# Reading a nanobody interface with YcgR, substitution by substitution

The target was the flagellar brake protein YcgR from Thauera aminoaromatica.

Target sequence: MAELSTPSPASPAPLDGGRGDELEKFTLRGARQILQLLQDLITHRGLITAHTGGGHSFMTAVLKVDEERGRVVLDPSPDPQANRRALAAPRLTCVTQLDGIRIQFPLVGLGEGQDKGRPALFAPLPAEMLRLQRREFYRLQVPLAHELSCLLKAEDLARKPVEVSARVIDIGAGGVAVVVPTGAAEFVIGGTLPACRLALPDGEPIELDLEVRNLNRQTQRNGTEQLRVGLRFAALPRAADTRIQRYIFKTERALNAKARGGL

Starting nanobody, numbered sequentially along the chain: QVQLVESGGGMVQPGGSLRLSCAASGFTFRVNAMSWVRRAPGKGPEWVSYIAPLGGSKFYADSVKGRFTISRDNAKNTLYLQMNSLKPEDTALYYCARDIDSWDTGKFDIWGQGTQVTVSS

The predicted pose of the binder on its target:
Amino acid sequence: MAELSTPSPASPAPLDGGRGDELEKFTLRGARQILQLLQDLITHRGLITAHTGGGHSFMTAVLKVDEERGRVVLDPSPDPQANRRALAAPRLTCVTQLDGIRIQFPLVGLGEGQDKGRPALFAPLPAEMLRLQRREFYRLQVPLAHELSCLLKAEDLARKPVEVSARVIDIGAGGVAVVVPTGAAEFVIGGTLPACRLALPDGEPIELDLEVRNLNRQTQRNGTEQLRVGLRFAALPRAADTRIQRYIFKTERALNAKARGGL
Amino acid sequence: QVQLVESGGGMVQPGGSLRLSCAASGFTFRVNAMSWVRRAPGKGPEWVSYIAPLGGSKFYADSVKGRFTISRDNAKNTLYLQMNSLKPEDTALYYCARDIDSWDTGKFDIWGQGTQVTVSS
Repeated sequence: MAELSTPSPASPAPLDGGRGDELEKFTLRGARQILQLLQDLITHRGLITAHTGGGHSFMTAVLKVDEERGRVVLDPSPDPQANRRALAAPRLTCVTQLDGIRIQFPLVGLGEGQDKGRPALFAPLPAEMLRLQRREFYRLQVPLAHELSCLLKAEDLARKPVEVSARVIDIGAGGVAVVVPTGAAEFVIGGTLPACRLALPDGEPIELDLEVRNLNRQTQRNGTEQLRVGLRFAALPRAADTRIQRYIFKTERALNAKARGGL
Repeated sequence: QVQLVESGGGMVQPGGSLRLSCAASGFTFRVNAMSWVRRAPGKGPEWVSYIAPLGGSKFYADSVKGRFTISRDNAKNTLYLQMNSLKPEDTALYYCARDIDSWDTGKFDIWGQGTQVTVSS
């Protein structure tokens, strides 16, 4: 919020394409569904962050759906450089959030043109739109004071079983991100860690299988190296999902109460 | 409590210039397309200019092209009309209006009280 108008989520990052199979059930592909969702964006005056690649994005909006020509009319940026980047980009990844629903869709074939003599940016209707409830995309940043942990049942370099108690840094409906010291265990992207235990405050640890989605090496300020491990929940039981959602809801509510009058 | 308040009108000689302002309150200004509309004595409303919500697309009636410039400052919730090379035919009550449609202008749900522009010798 602060000093710059950009601290709000004016540039939310697109969801990772590596989640494609898990996101498919939230993907709209029917022409009527796509037209209705685009019309809902127009009606609710939804602002869109359009990502052009290379870390660049600009704000836009869908002004009209031209069903007869099969295209959308977009609000150009007042910054000519942003418009030039958009027109040069092979695709735009559009991200917006309206009333707690995250909407993401590609636009390809962006061009300049006119509608009844009125110049604007145009693109064919998207072939797909992702529509997610907040709980399907939200990741709670776990407060340090909670010391939330996950016991990982992994292997060391010698393929011997090891148990690693990893601090949970964020948690959402689909998984957690944890940190471990570099070398504490061997992790392979796509590998499964069976019978891990996620410790939540409201009862006994949850036993669950985790899939390694990403690995990021990090150097702490004191020079210590650690590994950030992104973990997907495999086949999460309904009771475990409920406990996780309850933890997220309660923690978010408590954090919002402390931050009232701020962000 | 939605409100549009125009200002900056006045009397000016032909060839002169005026800048109109419109202060918006009570709604989220930056997500709405805006227009200037004028009403000359004895005539119905005439659409003058349109600006898209983020300000990247602007349109003008043929009668004012090249002479008028619409702009907006979304940080200040303010719409502007710079009017140059004014003619007696530009004499009218000028209104700031919120477009219902984000693109197809001509339907407005909120109007200001208007500001009078008079161009005469």

All structures and binding effects described here were computed rather than measured, so read each as a prediction.

## The CDR2 turn

The first trial made the substitution L54F in the binder's CDR2. The leucine lay against target residues L47, M59, T60 and D75, and its backbone formed a hydrogen bond with D75. Per the model, L54F probably lowered affinity sharply compared with the starting design.

The variant could not be placed reliably on the target, so there were no trustworthy new contacts to examine. Both side chains are hydrophobic, but a broad, rigid ring may not have fitted a surface that accommodated branched leucine. L54 stayed.

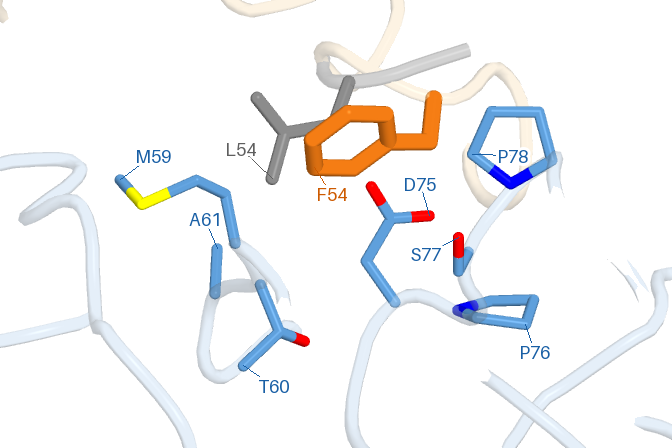
L54F is shown with target residues M59, T60, A61 and D75 to P78, with the old side chain in gray, the new one in orange and the target's residues in blue. In every panel, a dashed line is a polar contact in that particular model; only those that persist from model to model count as bonds in the text.

Trial 2 introduced G56A in the same loop, where the glycine only grazed target D75, P76, S77 and P78. This substitution was expected to weaken binding greatly.

Again, no dependable binding arrangement emerged. Glycine can adopt backbone angles that strain other residues, so even an added methyl group may have distorted the turn or crowded the target. The starting sequence remained the best design so far.

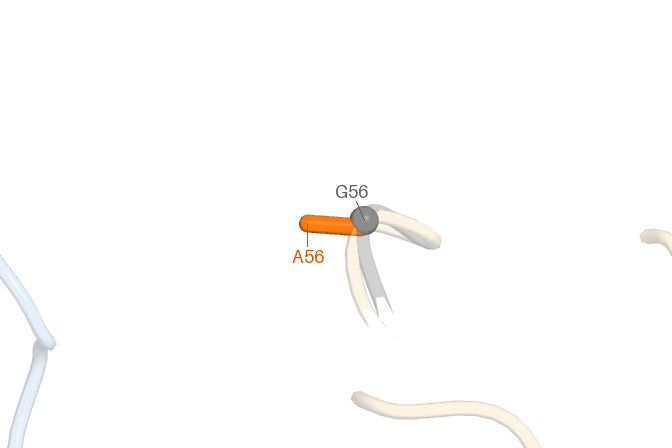
G56A is shown with the old binder laid onto the new pose and no target residue near enough to draw.

## CDR1 and CDR3 beside the target's basic residues

Trial 3 tested N32H in CDR1, replacing an asparagine that formed a hydrogen bond with target R45. The variant was predicted to bind more tightly than the best design so far.

The histidine rested against R45 without that hydrogen bond. Its flat ring may have offered the arginine a broader contact surface, which can be worth more than an exposed hydrogen bond competing with water. N32H was carried forward.

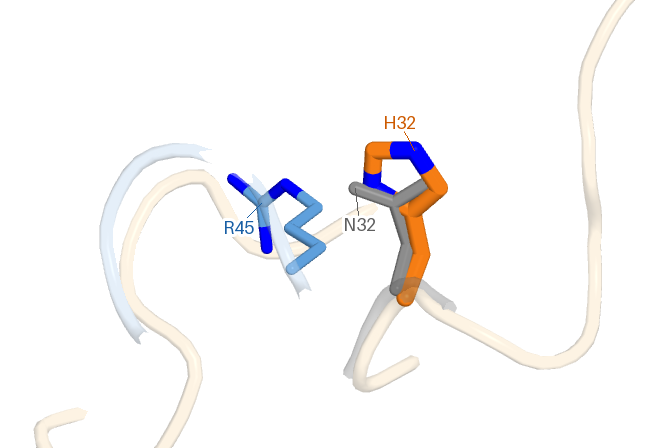
The binder's N32H substitution is shown beside target R45.

Trial 4 made D104E in CDR3. The aspartate formed salt bridges with target K64 and R118, while lying near the like charge of target D115. According to the model, D104E probably left affinity about the same.

Glutamate kept both bridges and the same unfavorable neighbor, which plausibly explained why its extra length mattered little. A new contact between binder framework residue A75 and target L4 brought no evident benefit. D104 was retained.

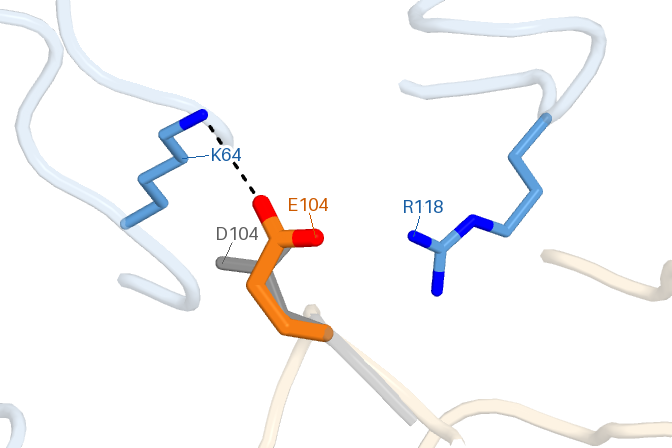
The binder's D104E substitution is shown with target K64 and R118.

## CDR2 around target D75

Trial 5 placed A52E in CDR2, where the alanine made only glancing contact with target L63 and D75. The substitution was expected to weaken binding severely.

The modeled complex was too uncertain to supply contacts. A reasonable inference was that glutamate needed more room than the site offered and brought a negative charge close to that of D75. It was not kept.

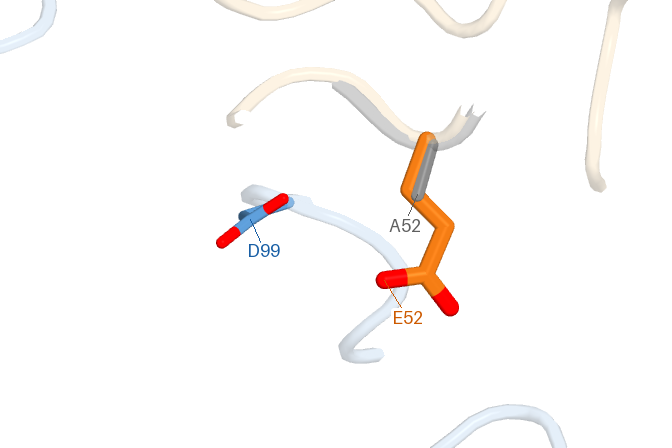
A52E is shown with target D99, with the old binder laid onto the new pose.

Trial 6 tried A52S, changing the same alanine at the edge of target L63 and D75. This variant was computed to bind more tightly than the best design so far.

The serine formed a hydrogen bond with D75, as did the backbone of binder G56, although binder S57 lost its contact with target P76. A hydroxyl is a compact donor for a carboxylate, and it probably supplied a partner for D75 without crowding the loop. A52S joined N32H in the best design so far.

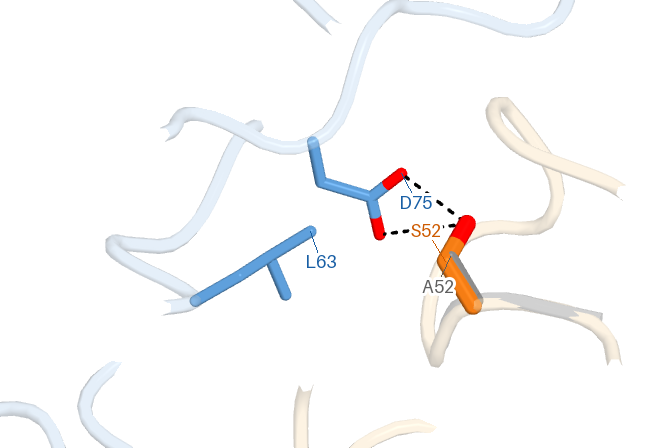
The binder's A52S substitution is shown with target L63 and D75.

Trial 7 made S57V in CDR2, at a serine that formed a hydrogen bond with the backbone of target P119. Per the model, S57V probably lowered affinity.

Valine touched target P76 but had no hydroxyl to offer P119. Elsewhere, binder H32 gained a hydrogen bond to target R45, while binder F59 lost contact with target G117 and binder D104 lost its bridge to target R118. The gains apparently did not repay these losses, and S57 stayed.

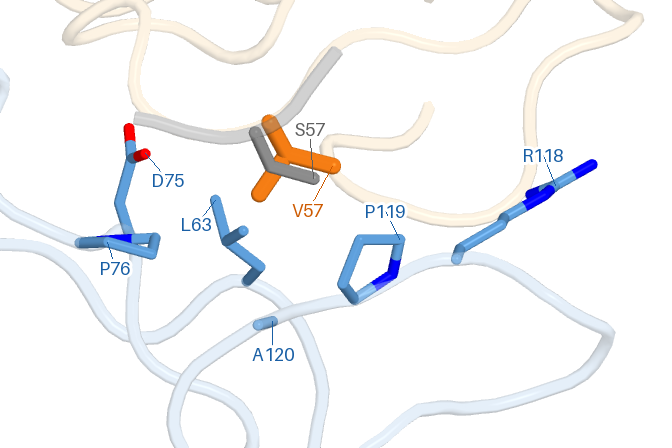
S57V is shown among target residues L63, D75, P76, R118, P119 and A120.

## The surface around target L47 and L63

Trial 8 combined L54M in CDR2 with S102G in CDR3. The leucine contacted target L47, M59, T60 and D75, while the serine formed a hydrogen bond with target R45 and leaned on target L63. Together, the substitutions were expected to weaken binding.

Methionine kept the contacts with M59 and D75, including the backbone hydrogen bond, but lost L47 and T60. Glycine lost the R45 bond and scarcely reached L63. Binder G56 also lost its bond to D75, and binder D104 lost both salt bridges. A poorer fit at position 54 or a looser CDR3 could have been responsible, but neither substitution was tested alone. Both were dropped.

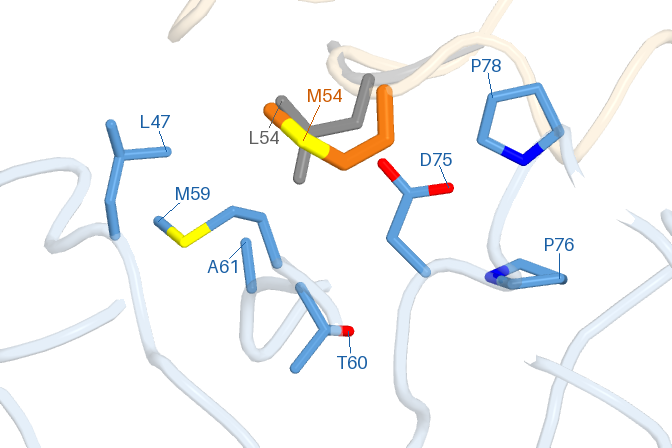
L54M is shown with target L47, M59, T60, A61, D75, P76 and P78.

Trial 9 paired V31T in CDR1 with S102L in CDR3. The valine sat against target R45 and L47, and the serine contacted target R45 and L63. The variant was predicted to bind about as tightly as the best design so far.

Threonine, similar in shape to valine, kept the same neighbors. Leucine gave up the R45 hydrogen bond and lay against target I42 and L63. Binder F27 and T28 gained backbone hydrogen bonds to target E3, and binder R30 bonded to target T6. Meanwhile, binder F59 lost target G117, and binder D104 lost its bridge to target R118. Gains and losses may have balanced, though the pairing hid each substitution's own effect. Neither was carried forward.

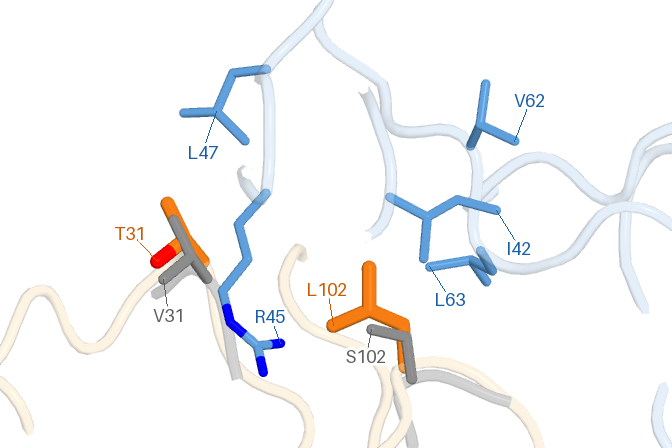
S102L and V31T are shown with target I42, R45, L47, V62 and L63.

## CDR2 beside target R118

Trial 10 introduced F59N in CDR2, replacing a ring that rested on target G117 and R118. In the model's estimate, F59N probably made little difference to affinity.

Asparagine still touched R118. Binder Y50 gained contact with that arginine and binder S57 with target P76, while binder L54 lost its packing against target D75. Binder D104 exchanged its R118 salt bridge for one with target K116. The aromatic ring thus seemed dispensable, but with no clear gain, F59 remained in the best design so far.

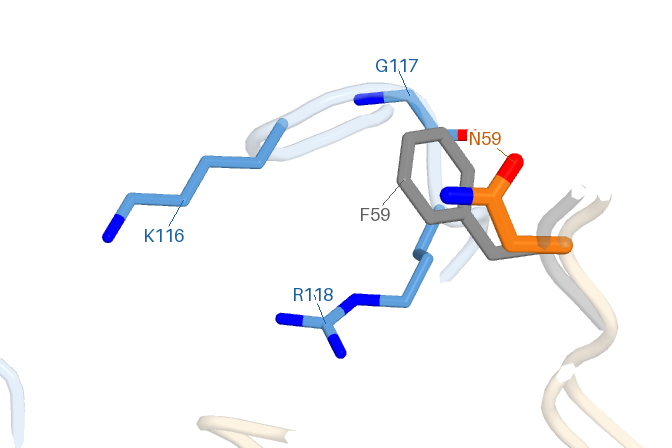
The binder's F59N substitution is shown with target K116, G117 and R118.

Trial 11 made F59D, again replacing the phenylalanine beside target G117 and R118. The substitution was expected to improve binding slightly.

Aspartate both touched R118 and formed a salt bridge with it. Binder Y50 also met this arginine and binder T105 formed a hydrogen bond to it, while binder D104 lost its bridge there. Since similarly sized asparagine had made little difference, charge was the likely advantage. The gain may have been small because R118 traded one acidic partner for another. F59D was carried forward.

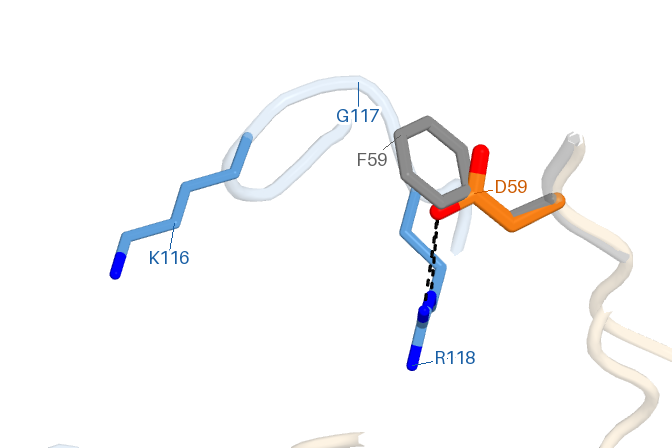
The binder's F59D substitution is shown with target K116, G117 and R118.

## CDR2 and CDR3 around target L63

Trial 12 tested P53K in CDR2, where the proline lay against target L63. This variant was predicted to bind far less tightly than the best design so far.

Lysine lost that contact and placed its positive charge near target R45. Binder S102 lost its contacts with R45 and L63, and binder G56 lost its bond to target D75. New contacts from binder S57 to target P76 and P119, and from binder T105 to target R118, did not compensate. Charge repulsion and the loss of proline's backbone constraint were both plausible causes. P53 stayed.

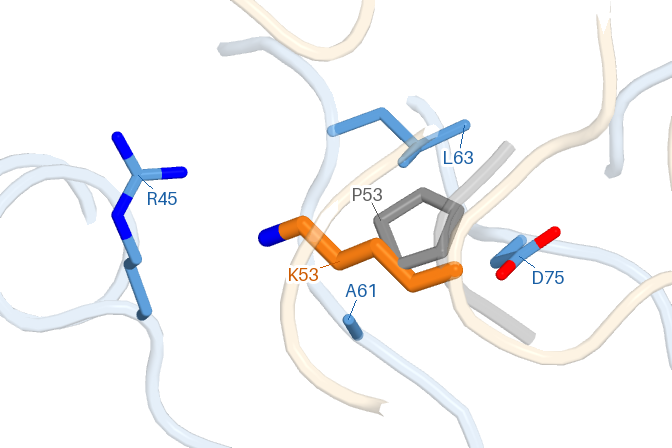
P53K is shown with target R45, A61, L63 and D75.

Trial 13 made S52H, replacing the CDR2 serine that formed a hydrogen bond with target D75. Per the model, S52H probably lowered affinity by a large margin.

No reliable placement was found. Histidine can donate a hydrogen bond, but its ring probably demanded too much space. Size offered one explanation for the whole series at position 52: alanine and serine were accommodated, whereas glutamate and histidine were not. S52 was retained.

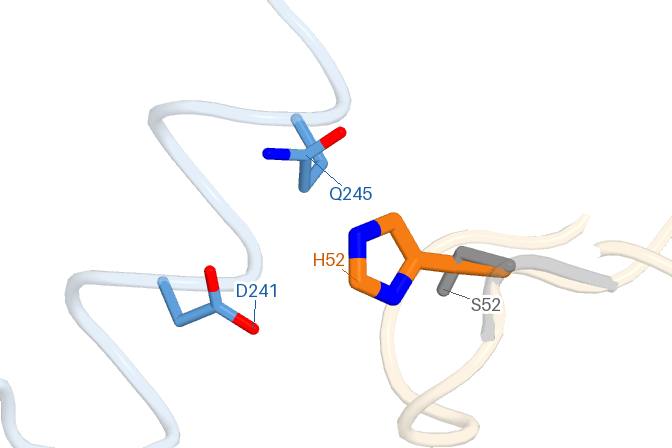
S52H is shown with target D241 and Q245, with the old binder laid onto the new pose.

Trial 14 combined Y50Q in CDR2 with W103Q in CDR3. The tyrosine touched target R118. The tryptophan contacted target L63, K64, V73, D115, R118 and A120, with a hydrogen bond to D115 and a backbone hydrogen bond to R118. The pair was expected to weaken binding greatly.

The model gave no convincing arrangement for this complex. Glutamine could hardly have reproduced the tryptophan's broad surface, but the tyrosine changed too, so the loss could not be assigned to either alone. Both aromatic residues stayed.

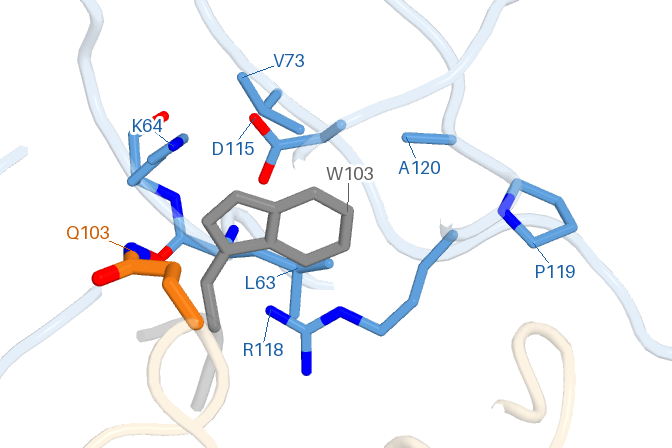
W103Q is shown with target L63, K64, V73, D115, R118, P119 and A120.

## The whole interface

The best design overall came from trial 11 and carried N32H, A52S and F59D. Its modeled interface was confident, and it ranked far above the start in predicted binding.

Final sequence: QVQLVESGGGMVQPGGSLRLSCAASGFTFRVHAMSWVRRAPGKGPEWVSYISPLGGSKDYADSVKGRFTISRDNAKNTLYLQMNSLKPEDTALYYCARDIDSWDTGKFDIWGQGTQVTVSS

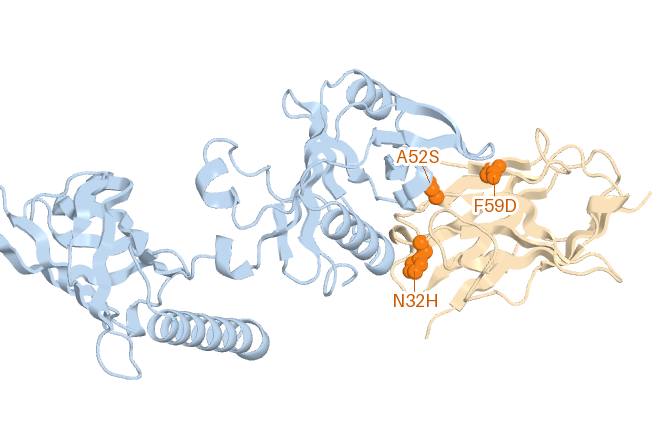
The final complex is shown with the target in pale blue, the binder in pale orange and the side chains that differ from the start as orange spheres.

The predictions favored a closely fitted CDR2 in the binder: a small hydrogen-bond donor at position 52 for target D75, proline at 53 against target L63, leucine at 54 against target L47 and M59, glycine at 56, and serine at 57 for the backbone of target P119. They also favored histidine at binder position 32 beside target R45 and, slightly, aspartate at 59 beside target R118. In CDR3, the large aromatic W103 spanned a broad patch of the target, although its contribution was never isolated, and either acidic residue served at 104 opposite target K64.

The predictions disfavored bulky side chains at binder position 52, lysine at 53, phenylalanine at 54, even a methyl group at 56, valine at 57, and the joint loss of the rings at 50 and 103. On this surface, they favored keeping the compact CDR2 shape while giving the target's charged residues partners of suitable size and chemistry.